Side-chain swaps in a minibinder against UPF0235 protein A2384_04735

A lone phenylalanine is the only aromatic residue in the binding site on UPF0235 protein A2384_04735, a surface made mostly of strands and loops and rich in arginine and lysine. The binder is a 63-residue minibinder with two helices joined by a loop. All structures and binding effects described here come from computation, and none has been measured.

Target sequence: MFDSLIAELAEKGIVRFFVRARPGAQRTEATEKMDDESIKISVAAPPEGGKANAALIKFLAKEFTVPAANVKIVSGKTARMKLVQIRLLGL

Starting binder sequence: MSEEELLAAALQQIRMMRRQREENKRYDEELRKRGLEPMDDPNPTPADEERFYREIKAEEEAQ

Modelled complex:
Amino acid sequence: MFDSLIAELAEKGIVRFFVRARPGAQRTEATEKMDDESIKISVAAPPEGGKANAALIKFLAKEFTVPAANVKIVSGKTARMKLVQIRLLGL
Amino acid sequence: MSEEELLAAALQQIRMMRRQREENKRYDEELRKRGLEPMDDPNPTPADEERFYREIKAEEEAQ
């Protein structure tokens, strides 16, 4: 589900994409790539944004094989529709 | 990103939020059945669009 984004990260050193977050799930997993190219991700954390955001960042860091510090929620930290940025090299 | 690209990203974020509201309502109902209280999911406003734009721009400038 992340293959094209991982390839873009390797090629350009940075990738941005929209995430449709679903907190309150039993497992953290990517569940669907939508027609608009956003990715639906269920998050095993309560709906309160801080814990869900941390779990989302940790999950994406693992999926993209980058440090957690290289994953940022650029926009939508308190919304379900989030713009996520991942860098290959940290700043 | 150019200013046009930053604005386009913020607008796309708003459009996606509007499209997902009905699905979000169904998901929230399922959370309530499990005893969880969902976060608010208000209709996005022009202020939300401006906020998204500013957040994305700030990240671009920090790089």

In the starting model, binder helix 1 runs from that phenylalanine, target Phe18, past target Met81 toward Arg22 and Arg80. The binder's loop passes target Pro47 and Arg80, and helix 2 lies along target Lys72, Val74 and Ser75. Each candidate carries one swap and is compared with the incumbent, the best design so far.

The first candidate carries Met16→Leu in helix 1, where the methionine rests against target Phe18, Asp36, Ser38 and Met81. Predicted affinity is essentially flat, and the starting design remains the incumbent. Leucine keeps all these neighbours except Ser38, while binder Asn24 loses its hydrogen bond to target Arg22. A hydrophobic side chain of similar size appears to serve about as well here.

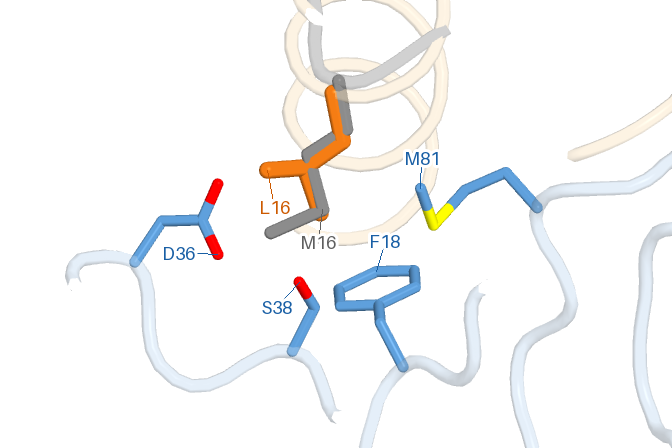
Met16→Leu is shown with the old side chain in gray, the new one in orange, and target Phe18, Asp36, Ser38 and Met81 in blue. Dashes in these pictures mark polar contacts in a single prediction; some don't hold up in repeat predictions, and the text doesn't count them.

Next Asp28→Tyr is examined, replacing a helix 1 aspartate that forms a salt bridge with target Arg80. Modelled binding is greatly diminished, and the swap is dropped. The candidate cannot be placed reliably on the target, so the tyrosine's contacts are unknown. Trading a charge partner of Arg80 for a bulky neutral ring is the likely cause.

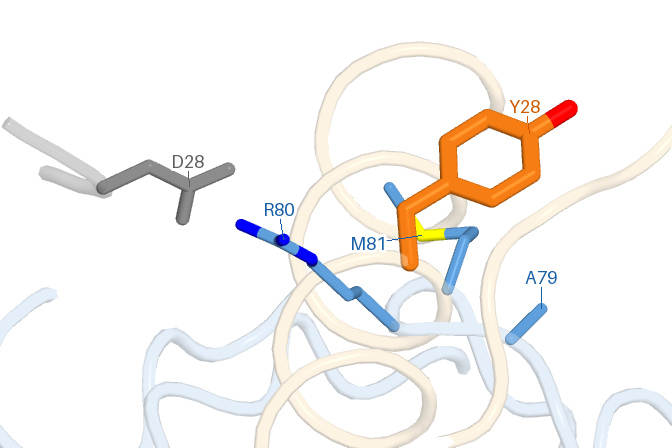
Asp28→Tyr is laid onto the incumbent's pose beside target Ala79, Arg80 and Met81.

Glu37→Trp alters a binder loop residue that only grazes target Pro47. This variant is predicted to be far less able to bind and is set aside. Its position on the target is uncertain, and the glutamate's slight contact does not explain so large a loss. The indole may disturb the loop, or the negative charge may matter near this basic surface.

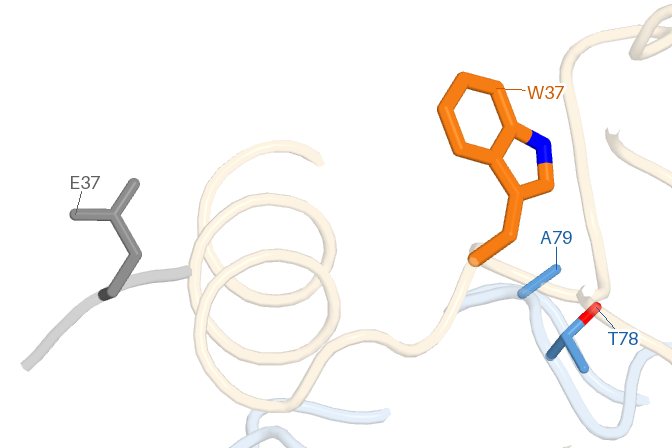
Glu37→Trp is overlaid on the incumbent's pose, with target Thr78 and Ala79 drawn.

In helix 2, Phe52→Asn replaces a ring that lightly brushes target Ser75 and Gly76. The prediction marks this as probably a much worse binder, and Phe52 stays. No dependable bound arrangement emerges. Since the ring makes little direct contact, its value may lie in supporting the binder's shape, which a small polar amide would do poorly.

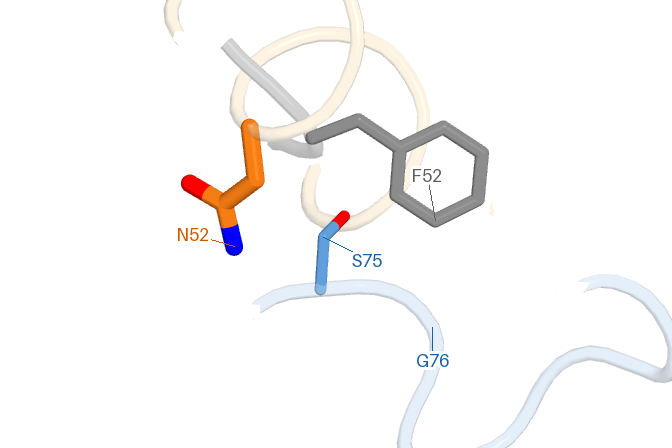
Phe52→Asn is shown next to target Ser75 and Gly76.

Ala9→Arg puts a long, charged side chain into helix 1, where the alanine just reaches target Phe18. Introduced into the incumbent, it severely impairs computed binding and is not kept. The model gives no trustworthy placement from which to read contacts. A positive charge is plausibly unwelcome on a hydrophobic patch close to target Arg16.

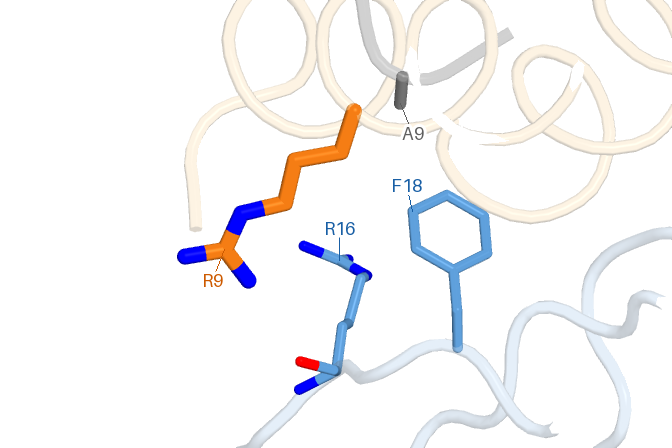
Ala9→Arg is superimposed on the incumbent's pose near target Arg16 and Phe18.

Gln13→Met changes a helix 1 glutamine that lies against target Phe18 and hydrogen bonds to the Ser75 side chain and the backbones of Ser75 and Met81. Predicted affinity goes up, and this candidate becomes the incumbent. Methionine gives up the hydrogen bonds and nestles among target Phe18, Ser75, Met81 and Lys82. Elsewhere, binder Met39 shifts from target Pro47 to Ala79, binder Asn24 loses its bond to target Arg22, and binder Ile56 parts from target Ser75. The net gain suggests that this largely nonpolar spot prefers a flexible hydrophobic chain to an amide, which is costly to strip of water.

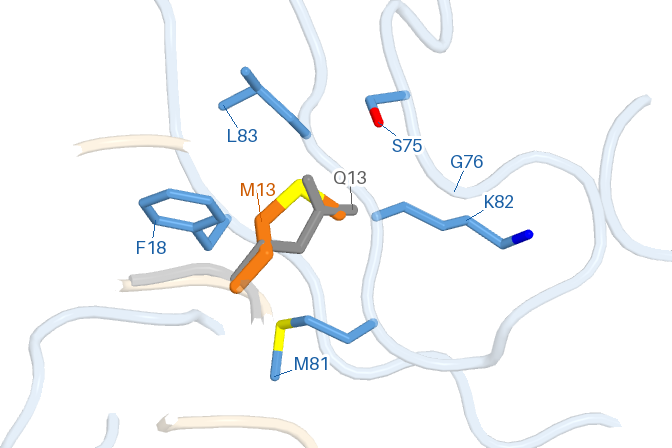
Gln13→Met is shown among target Phe18, Ser75, Gly76, Met81, Lys82 and Leu83.

Pro38→Tyr is examined at a binder loop position in marginal contact with target Pro47 and Arg80. Binding is predicted to fall sharply, so the proline is retained. The modelled complex is too uncertain to assign new contacts. Proline restricts the backbone, and its removal may loosen a loop that has to fit around Arg80.

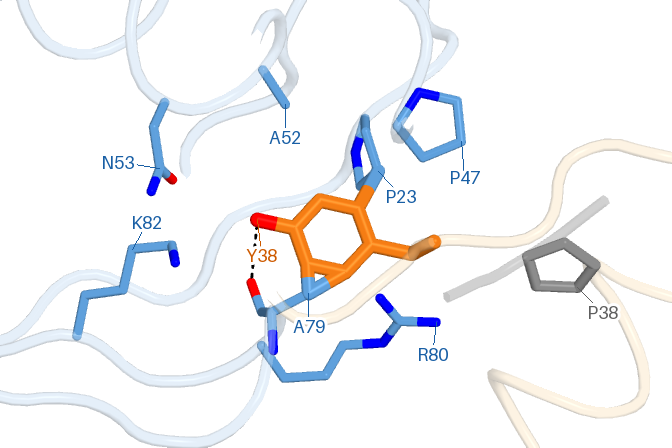
Pro38→Tyr is shown with surrounding target residues including Pro23, Pro47, Ala79 and Arg80.

Ala9→Leu returns to the helix 1 alanine at the edge of target Phe18. The swap is expected to leave the binder better able to bind, and it joins Met13 in the incumbent. Leucine now sits firmly against the Phe18 ring. Set beside the arginine result, this suggests that the position accepts added bulk if it is nonpolar, although the two swaps are made in slightly different backgrounds.

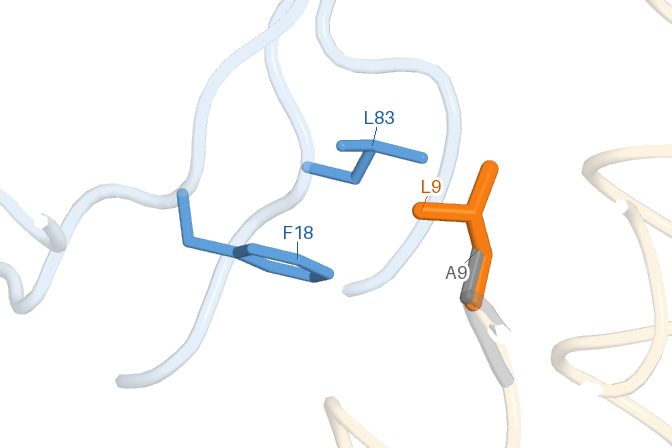
Ala9→Leu is shown with target Phe18 and Leu83.

Asn24→Asp converts an amide to a carboxylate in helix 1, at a residue that leans on target Arg80. The computed verdict is a much better binder, and the swap is carried forward. Aspartate keeps the Arg80 contact and forms a salt bridge with target Arg22, so the gain probably comes from placing a negative charge between two arginines with almost no change in shape.

Other contacts shift as well. Binder Met13 reaches target Leu83, the binder Met16 backbone hydrogen bonds to target Arg20, and binder Gln20 meets target Met34. Binder Leu9 and Leu31 ease away from target Phe18 and Gly24, respectively, and the binder Met39 backbone loses its bond to target Arg80.

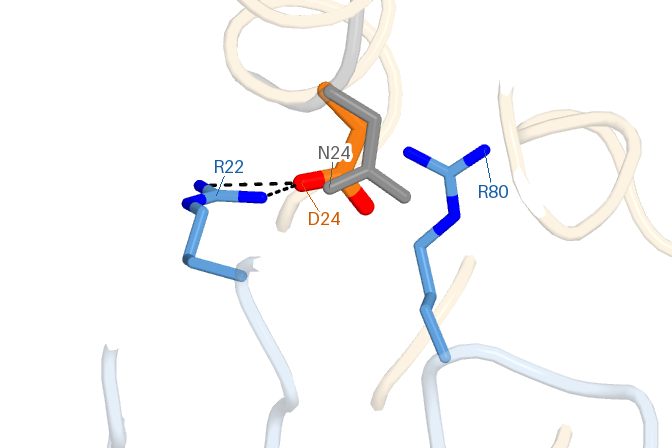
Asn24→Asp is shown with target Arg22 and Arg80.

Arg19→Val replaces a helix 1 arginine that is salt-bridged to target Asp36. Placed in the incumbent, it does not appreciably alter predicted binding and is not adopted. Valine makes no persistent contact with the target. The bridge seems to be worth little on balance, as is common for ion pairs that compete with water.

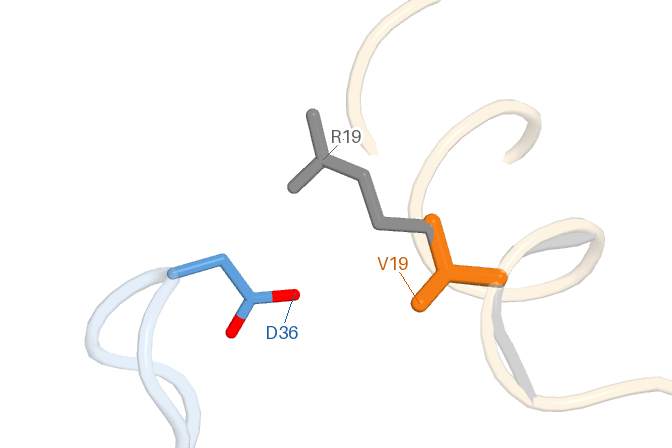
Arg19→Val is shown opposite target Asp36.

Asp40→Glu lengthens an acidic residue in the binder's loop. The aspartate fits against target Ala79 and Arg80, holding the latter through a salt bridge and hydrogen bonds involving the backbones of both residues. Predicted affinity goes down, and Asp40 stays. Glutamate retains only the Ala79 contact and the bond from its own backbone to Arg80, while binder Met39 and Pro42 lose touch with target Ala79 and Arg80, respectively. With the charge unchanged, the extra methylene probably carries the carboxylate out of position.

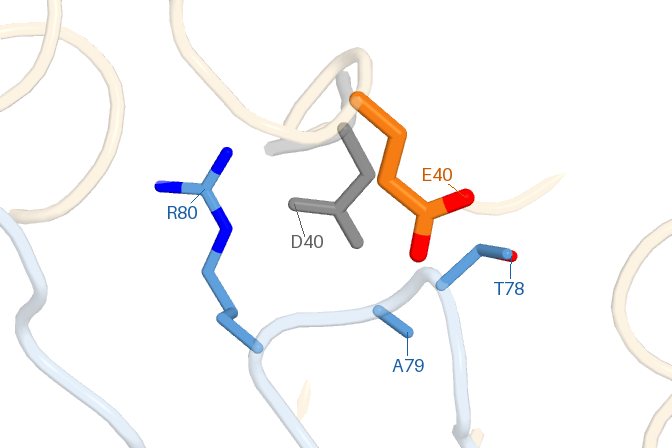
Asp40→Glu is shown beside target Thr78, Ala79 and Arg80.

Pro38→Leu is examined next, again at the loop proline that skims target Pro47 and Arg80. Modelled binding is much diminished, and the incumbent stands. Leucine makes only glancing contact with Pro47. Binder Met39 moves from target Thr78 to Arg80, and binder Glu23 settles against target Arg22. These modest shifts hardly account for the loss, but similar results with leucine and tyrosine point to a need for proline's backbone constraint.

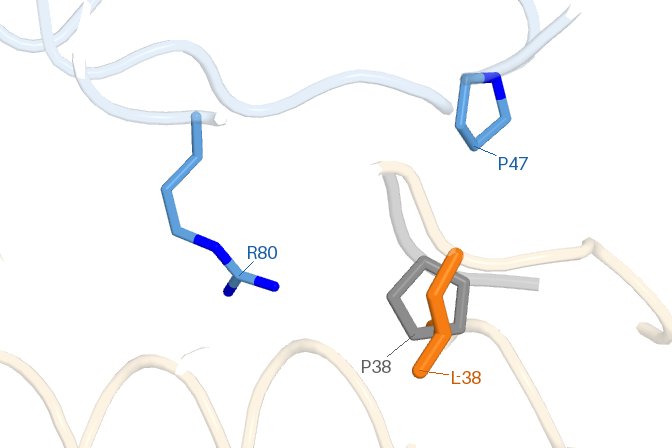
Pro38→Leu is shown with target Pro47 and Arg80.

Glu59→Trp replaces a helix 2 glutamate that pairs with the charge of target Lys72 and touches Val74. The variant is predicted to be about as able to bind as the incumbent, which is kept. Tryptophan lies across target Lys72, Val74 and Gln85, and this broader surface contact may offset the missing salt bridge.

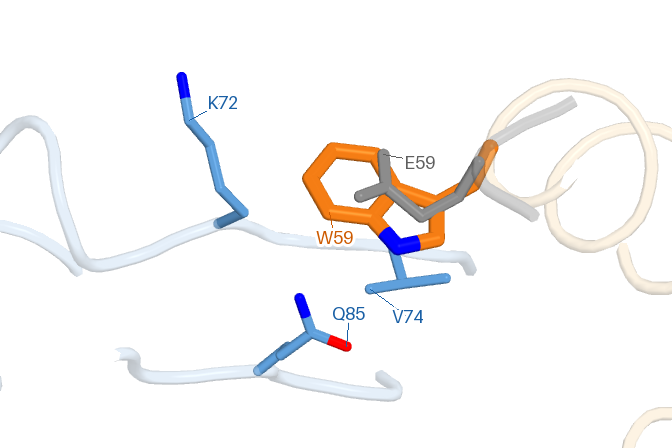
Glu59→Trp is shown with target Lys72, Val74 and Gln85.

At the end of helix 1, Arg34→Leu removes a side chain that hydrogen bonds to the backbone of target Gly24. By prediction this is probably a neutral change, and it is not carried forward. Leucine cannot make the bond and scarcely reaches Gly24, which implies that this peripheral interaction contributes little.

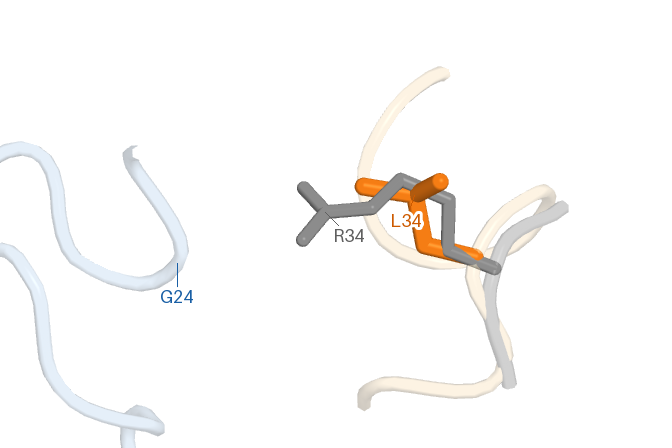
Arg34→Leu is shown near target Gly24.

Glu59→Asn puts a shorter, neutral residue in place of the helix 2 glutamate that bridges to target Lys72 and adjoins Val74. Made in the incumbent, the swap leaves computed binding about where it was, and Glu59 remains. Asparagine hydrogen bonds to Lys72 and stays in contact with both target residues. An acid, an aromatic and an amide fare alike, so the position appears tolerant.

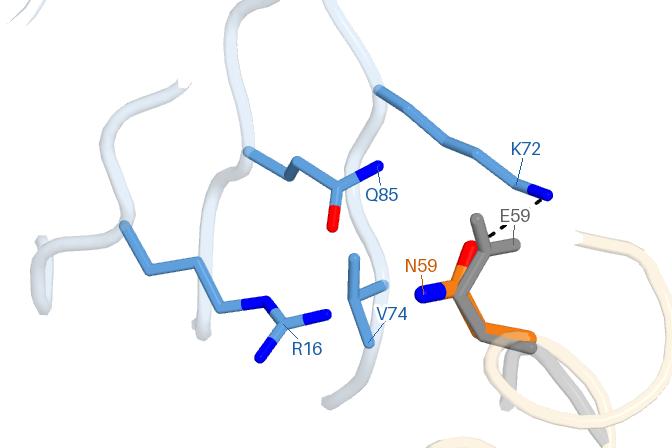
Glu59→Asn is shown with target Arg16, Lys72, Val74 and Gln85.

Asp41→Gln neutralises a binder loop aspartate that, in the incumbent, sits at the fringe of target Arg80. Predicted affinity stays level, and the incumbent is unchanged. Glutamine is just as loosely associated with Arg80, and binder Pro42 loses its contact with that residue. Unlike its neighbour Asp40, Asp41 forms no salt bridge to the target, which may be why it is dispensable.

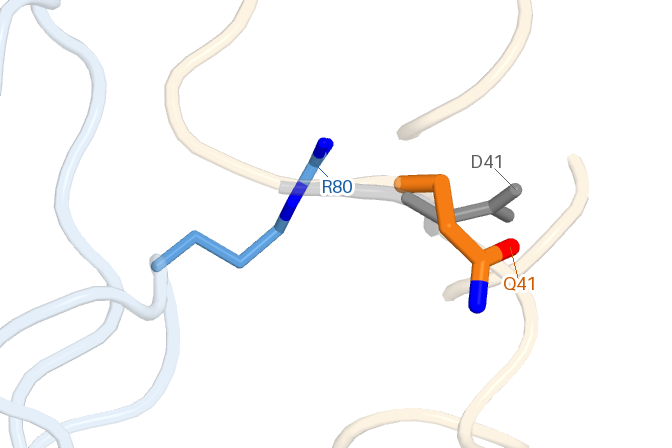
Asp41→Gln is shown beside target Arg80.

The best design overall is Ala9→Leu/Gln13→Met/Asn24→Asp. It is predicted to bind far better than the starting design, and its interface is modelled with confidence.

Final binder sequence: MSEEELLALALQMIRMMRRQREEDKRYDEELRKRGLEPMDDPNPTPADEERFYREIKAEEEAQ

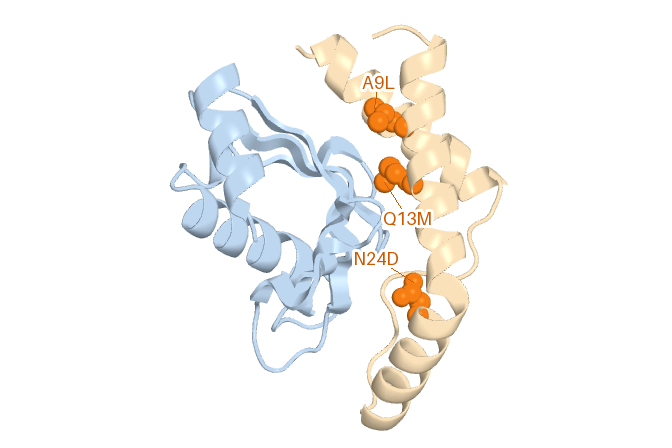
The whole final complex is shown with the target in pale blue, the binder in pale orange, and the side chains from Ala9→Leu/Gln13→Met/Asn24→Asp as orange spheres.

The predictions favor, above all, well-placed carboxylates facing target Arg22 and Arg80. Binder Asp24, Asp28 and Asp40 supply them, and at position 40 the short reach of aspartate is preferred to glutamate. Around target Phe18, Met81 and Leu83 they favor nonpolar side chains: methionine at binder position 13, methionine or leucine at 16, and leucine at 9, although its close contact with Phe18 does not persist in the final model. They also favor keeping binder Glu37, Pro38 and Phe52, whose replacement is costly despite their light contacts when tested. In the final model, Phe52 lies against target Gly76 and Ala79.

Binder positions 19, 34, 41 and 59 accept the swaps tried with little change in predicted binding, so a modelled salt bridge or hydrogen bond is not always an important one. The changes to avoid are a positive charge at position 9, loss or displacement of the acids that bridge to target Arg80, bulky replacements at loop positions 37 and 38, and a small polar residue in place of the ring at position 52.